# Substitutions in a nanobody against a TusA family sulfurtransferase

The target is a sulfurtransferase TusA family protein from Hyphomicrobiales.

Target sequence: MSANEETIYLLDMKGLRCPIPVARTRKAVRKLPSGTQIRVECTDPLADIDIPHMVNTDGHQLLDKGAIDGVRWYLIRLS

Starting nanobody: EVQVVESGGGLVQPGGSLRLSCAASGFPRYLTIAEIAWYRQAPGNQHERVAIINRGGGEIYRDSVKGRFTISRDNAKNTGYLQMNSLKSEDTAVYYCATLALDLDNGHSKNRYWGQGTQVTVSS

Predicted structure:
């Protein structure tokens, strides 16, 4: 093995407002295996509250978050 | 096959400087490097993000390194850099480069590739 590699599923929620990013993320997650990493990308400022709250409520793990150029992103490991 | 290789680590006194390099190679033409990130891990700790630079030059830094560390990238060489100034003992760690690559032919997943790390030791 030459380099460590991991796949991250992108969930694009840019331009969508609360509560749509959480609702769509929950729907998409139902079909993904435990341990999957997802990256949720949002532009709604309320995502800084809503996405971490969903992660905690649904028993997932928030691995990282950030904001660059007006895009907020959340890296999540699914339980 | 994709390779990510860090270099530039070493032993340095507090207040010193180091410049880390992250050379990424073996990317097929349909993959593009969206982000280059530096992470670090001290023994017994989880990795922590140090800095990220995106393709457009947007940067984010961990609060404890802001003003001391500068991330940059050379897109033509697929190389990232971390200039580390005013080093402190708490900066001692293995530093890892990670690249986040987009697959332009299959745009709903991204692959993150990690190097094997380079040791930075700040000690008097």
């Amino acid at each position: 093995m030459s380099a460590n590699e991991e796949t991250i599923y992108l969930l694009d929620m840019k331009g969508l407002r609360c509560p749509i990013p959480v609702a769509r993320t929950r729907k998409a997650v139902r079909k993904l295996p435990s341990g999957t990493q997802i990256r949720v990308e949002c532009t709604d400022p309320l995502a800084d509250i809503d996405i971490p709250h969903m992660v905690n409520t649904d028993g997932h793990q928030l691995l990282d978050k950030g904001a660059i150029d007006g895009v907020r992103w959340y890296l999540i490991r699914l339980s | 096959e994709v390779q990510v290789v860090e270099s530039g680590g070493g032993l340095v006194q507090p207040g010193g400087s180091l410049r880390l390099s992250c050379a990424a190679s073996g990317f097929p033409r349909y993959l593009t490097i969206a982000e280059i990130a530096w992470y670090r891990q001290a023994p017994g700790n989880q990795h922590e993000r140090v800095a990220i630079i995106n393709r457009g030059g947007g940067e984010i830094y961990r609060d404890s390194v802001k003003g001391r560390f500068t991330i940059s990238r050379d897109n033509a060489k697929n190389t990232g850099y971390l200039q580390m100034n005013s080093l402190k003992s708490e900066d001692t760690a293995v530093y890892y480069c990670a690249t986040l690559a987009l697959d332009l032919d299959n745009g709903h997943s991204k692959n993150r590739y990690w190097g094997q790390g380079t040791q930075v030791t700040v000690s008097s």

All structures and binding outcomes here are computed rather than measured.

## Round 1: G107V

Gly107 in the binder's CDR3 (numbered sequentially along the chain) only grazes target Leu10. Scoring places G107V below the parent, the best design so far, in predicted affinity. The variant has no reliable pose, so the cause is unclear, and glycine stays.

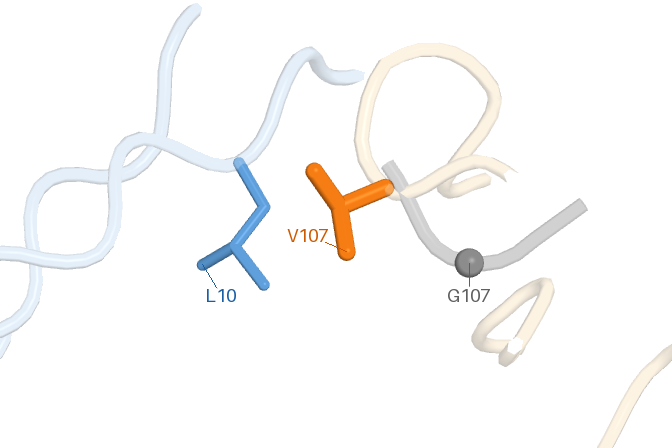
G107V beside target Leu10, with the old side chain gray, the new one orange and target residues blue. Only one of the repeated predictions is pictured each time, with dashes for its possible hydrogen bonds; some don't hold up in repeat predictions, and the text doesn't count them.

## Round 2: S109E and R112L

In CDR3, Ser109 brushes target Thr7 and Ile8. Binder Arg112 lies against target Glu6 and Ile8, making a salt bridge and a backbone hydrogen bond with Glu6. The pair's predicted effect on affinity is detrimental. The binding geometry becomes uncertain, and both are dropped. Losing the salt bridge may matter, but neither substitution is isolated.

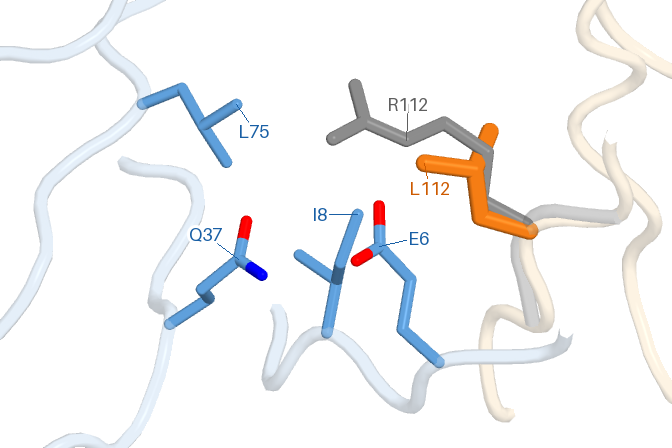
R112L overlaid on the parent's pose, near target Glu6 and Ile8.

## Round 3: Y113A

Tyr113 in CDR3 rests against target Glu5 and hydrogen-bonds to it. In this binder, Y113A is predicted to reduce binding. No dependable pose emerges, plausibly because alanine offers neither the ring's surface nor its hydroxyl. Tyrosine stays.

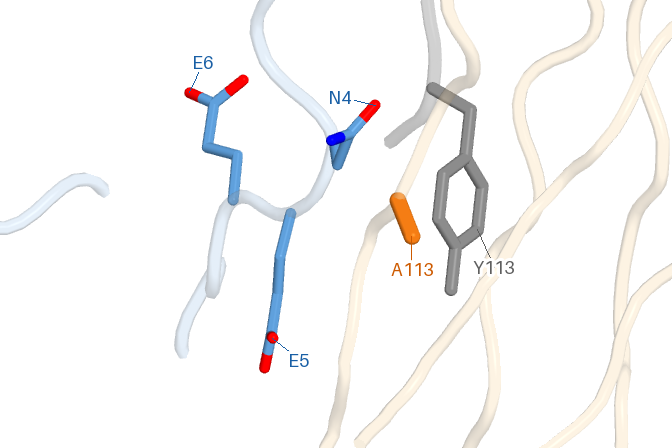
Y113A with target Asn4, Glu5 and Glu6.

## Round 4: L100Y and Y113S

These CDR3 residues meet different partners: Leu100 contacts target Arg39, and Tyr113 target Glu5. My read of the prediction is a probable loss in affinity, so the parent stands. The variant cannot be placed with confidence. Crowding at 100 or the missing ring at 113 could be responsible.

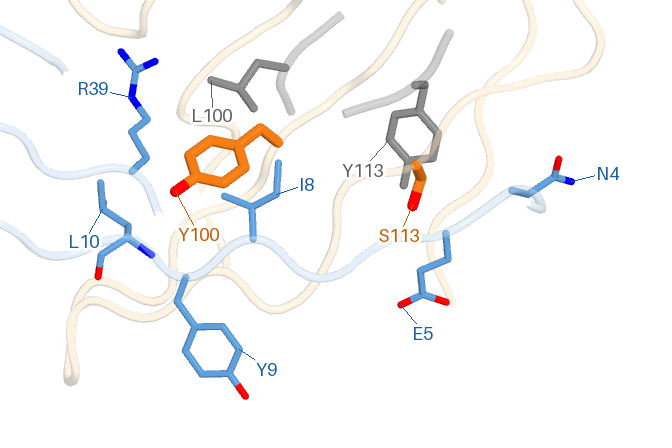
L100Y and Y113S among target residues including Glu5 and Arg39.

## Round 5: L100I and K110S

Binder Leu100 leans on target Arg39. Lys110 in CDR3 pairs its backbone with target Ile8, touches target Leu10 and forms a salt bridge with target Glu41, close to Arg39's like charge. The predicted outcome is a loss of affinity, and neither is kept. The pose is unresolved, though altered branching at 100 or a shorter side chain at 110 might loosen packing.

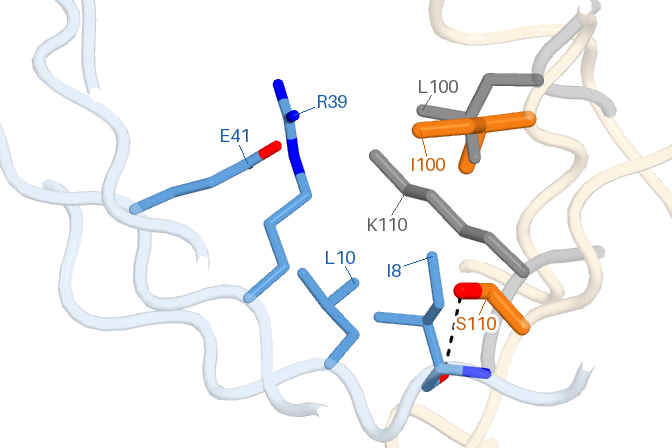
L100I and K110S with target Ile8, Leu10, Arg39 and Glu41.

## Round 6: R112N

Binder Arg112, the salt-bridge partner of target Glu6, now changes alone. R112N scores below the parent for predicted binding and is set aside. There is no trustworthy pose, but short, neutral asparagine presumably lacks the reach and charge this site favors.

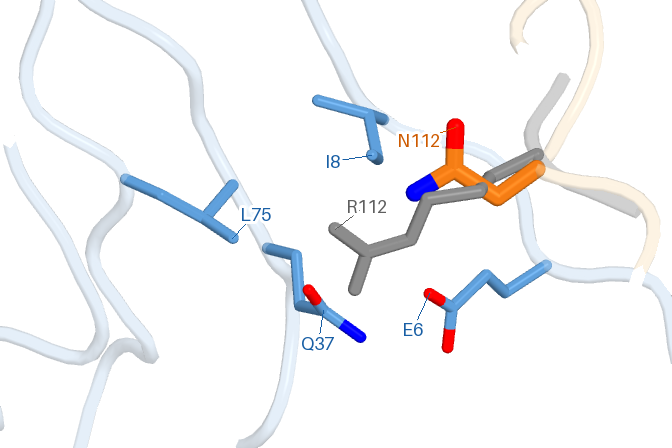
R112N overlaid on the parent's pose, near target Glu6 and Ile8.

## Round 7: G58F

Gly58 in CDR2 makes slight contact with target Ile68 and Asp69. The expected effect of G58F on affinity is harmful, so glycine remains. With no settled pose, I can only suggest that the ring lacks room or the loop needs glycine's flexibility.

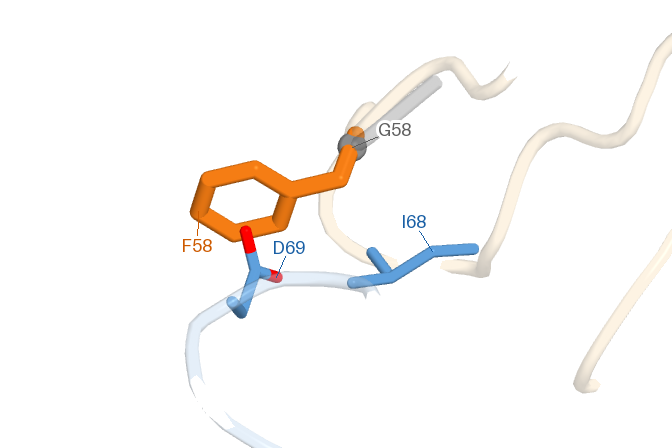
G58F overlaid on the parent's pose, beside target Ile68 and Asp69.

## Round 8: E35Q and S109V

Glu35 in CDR1 forms a salt bridge with target Arg39, while binder Ser109 skims target Thr7 and Ile8. Together, the substitutions reduce modelled binding and are discarded. The complex is poorly defined. Neutralizing Glu35 is a plausible cause, although valine could contribute.

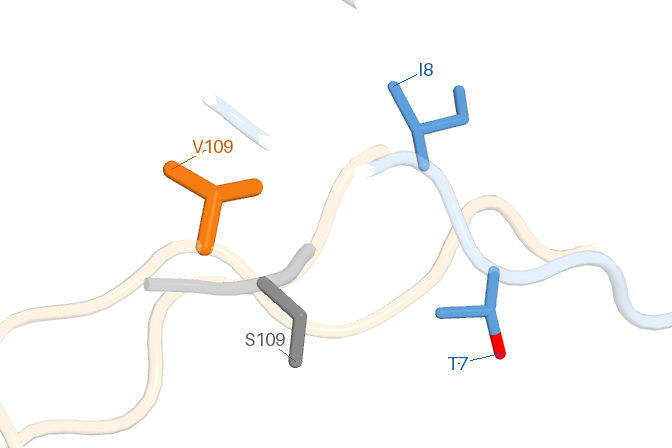
S109V overlaid on the parent's pose, beside target Thr7 and Ile8.

## Round 9: I52V

Ile52 in CDR2 sits on the hydrophobic patch formed by target Ile68 and Trp73. I read the prediction for I52V as a probable loss, so isoleucine stays. No convincing pose results. Valine is one carbon smaller and may cover the patch less well.

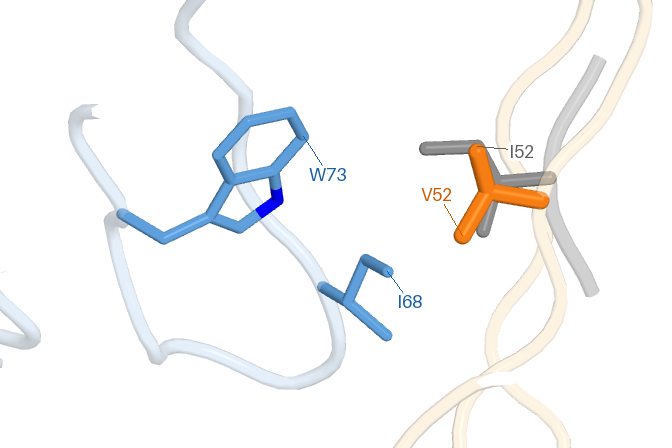
I52V with target Ile68 and Trp73.

## Round 10: R112G

This removes the binder side chain that lies along target Glu6 and Ile8. For R112G, the predicted outcome is lower affinity, and the parent is unchanged. Placement is again uncertain. Glycine gives up charge and packing, and may also loosen the backbone that pairs with the target.

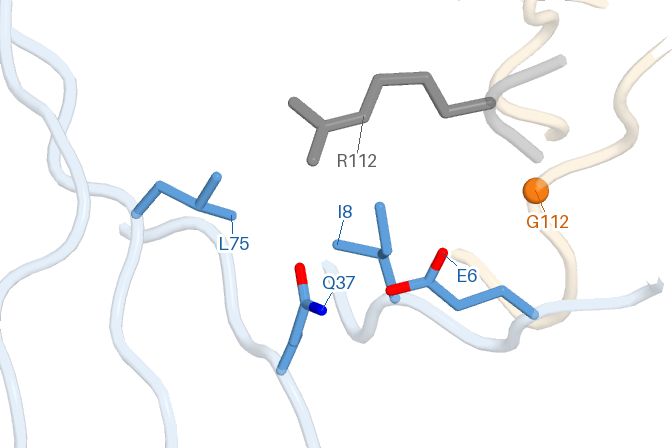
R112G with target Glu6, Ile8, Gln37 and Leu75.

## Round 11: I60L

Ile60 in CDR2 rests on target Ile68. Scoring puts I60L far above the parent in predicted affinity, making this variant the new parent. Leucine contacts the same residue, so the contacts alone don't explain so large a gain. Moving the branch away from the backbone may allow a more comfortable fit.

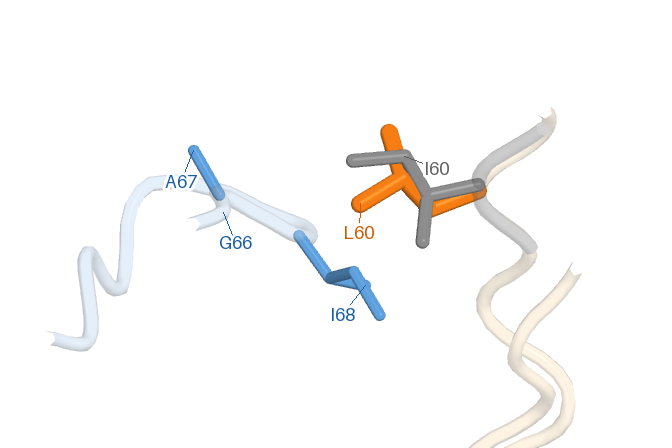
I60L with target Gly66, Ala67 and Ile68.

## Round 12: E59T and S109L

Glu59 in CDR2 hardly reaches target Ile68, and binder Ser109 only skirts the target strand from Thr7 to Leu10. The predicted effect on affinity is beneficial, and both carry forward. Thr59 remains peripheral, while Leu109 now packs against target Tyr9. That hydrophobic contact is the likelier explanation, but the two contributions aren't separated.

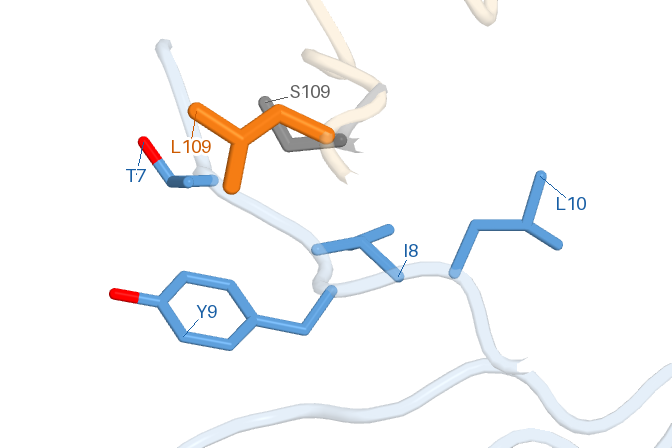
S109L along target Thr7, Ile8, Tyr9 and Leu10.

## Round 13: L60D and N111Y

In this parent, Leu60 contacts target Ile68 and Trp73, while Asn111 in CDR3 lightly touches target Glu5 through Thr7. The pair is predicted to leave binding about the same and isn't adopted.

Asp60 loses leucine's packing, but Tyr111 settles against target Thr7. Elsewhere, binder Tyr39 gains a hydrogen bond to target Asp64, and binder Arg49 and Asn54 gain packing against target Trp73 and Ile68, respectively. These gains may offset a cost at 60.

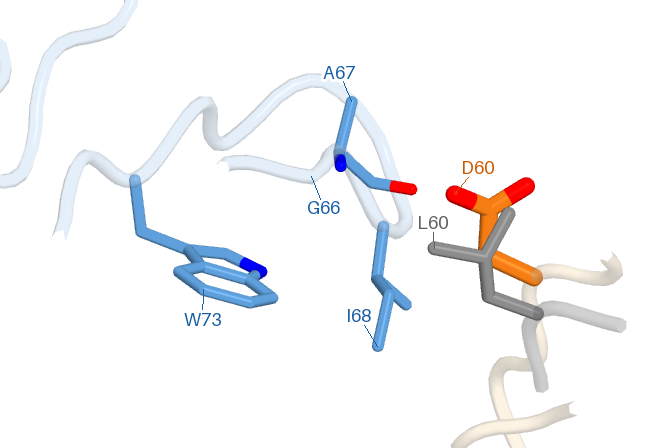
L60D with target Gly66, Ala67, Ile68 and Trp73.

## Round 14: L109F

Binder Leu109 lies against target Tyr9. My read on L109F is probably no real difference in predicted affinity, so leucine stays. Phenylalanine reaches target Thr7 as well as Tyr9, but leucine may already supply most of the useful burial.

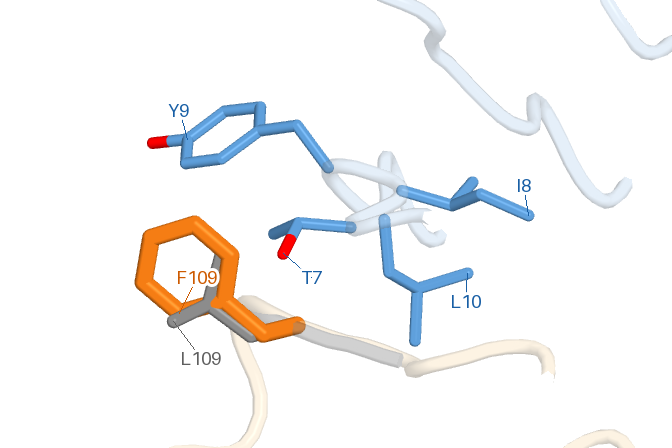
L109F along target Thr7, Ile8, Tyr9 and Leu10.

## Round 15: G107M

Binder Gly107 is still only marginally in contact with target Leu10. The predicted outcome for G107M is essentially unchanged affinity, and glycine is retained. Methionine adds no substantial contact. Its tolerance, unlike valine's, could reflect its unbranched shape or the different parent.

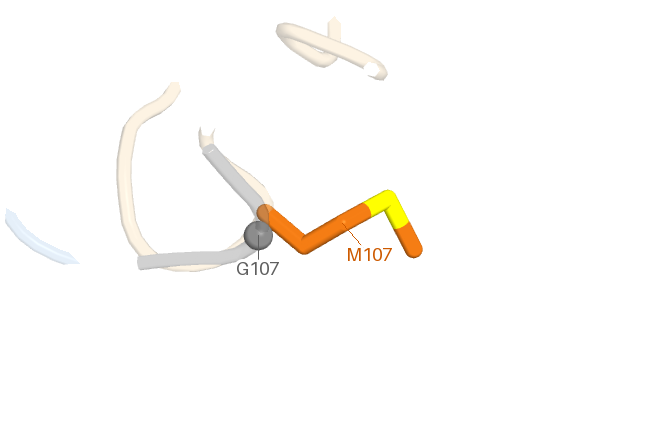
G107M, with no target residue close enough to be drawn.

## Round 16: K110L

Binder Lys110 touches target Leu10 and pairs with target Glu41, while holding its positive charge near target Arg39. K110L scores above the parent for predicted binding and carries forward.

Leucine keeps the backbone hydrogen bond to target Ile8 and nestles against target Ile8, Leu10 and Arg39. Better packing and relief from repulsion likely outweigh the lost salt bridge. Serine, tried alongside L100I, also removed the charge but could not offer that packing.

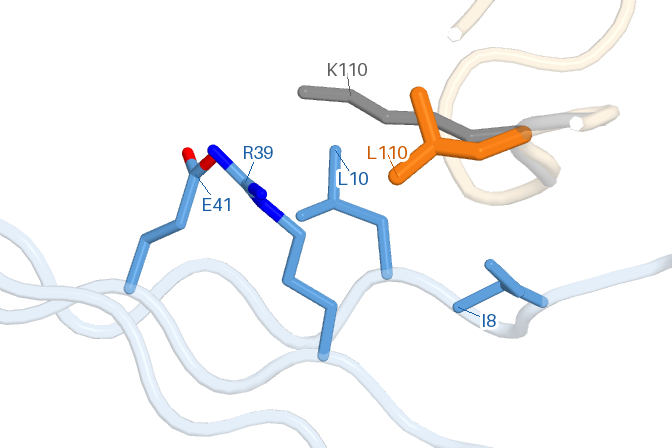
K110L with target Ile8, Leu10, Arg39 and Glu41.

## Round 17: E35D and R112K

Binder Glu35 and Arg112 form salt bridges with target Arg39 and Glu6, respectively. The expected effect on affinity is detrimental, so neither substitution is kept.

Asp35 preserves its bridge. Lys112 keeps the backbone hydrogen bond but lies against target Ile8 and no longer bridges to Glu6. Binder Ile52 loses its packing with target Ile68. Framework Trp114 trades its hydrogen bond to target Glu6 for packing against target Glu5 and Glu6 and a backbone hydrogen bond to target Asn4. I suspect the lost bridge, although the pairing prevents assigning blame.

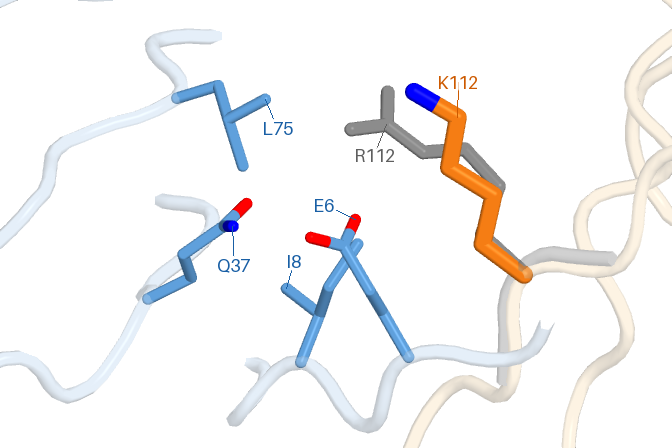
R112K with target Glu6, Ile8, Gln37 and Leu75.

## The best design: E59T, I60L, S109L and K110L

The round 16 variant ranks highest, with a confidently modelled interface and far better predicted binding than the start.

Final sequence: EVQVVESGGGLVQPGGSLRLSCAASGFPRYLTIAEIAWYRQAPGNQHERVAIINRGGGTLYRDSVKGRFTISRDNAKNTGYLQMNSLKSEDTAVYYCATLALDLDNGHLLNRYWGQGTQVTVSS

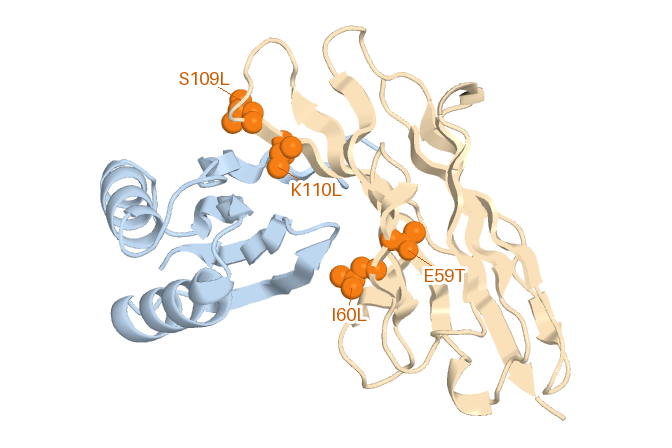
The final complex, with the target pale blue, the binder pale orange and the side chains that differ from the start as orange spheres.

## What this target wants

The predictions favor a binder that pairs with the target's N-terminal strand and adjoining loop. Binder positions 108, 110, 112 and 114 make backbone hydrogen bonds with target Leu10, Ile8, Glu6 and Asn4, respectively. Along this stretch, the favored side chains are leucine or phenylalanine at 109 against target Tyr9, leucine at 110 near target Arg39, arginine at 112 for target Glu6, and tyrosine at 113 over target Glu5.

At the target's Ile68 and Trp73 patch, shape appears to matter as well as hydrophobicity, with binder Ile52 and Leu60 preferred. The best design also keeps Glu35 and Leu100 against target Arg39, and framework Arg49 paired with target Asp64.

The predictions argue against shrinking binder positions 52, 112 or 113. In the starting design, at least, they also disfavor phenylalanine at 58 and valine at 107.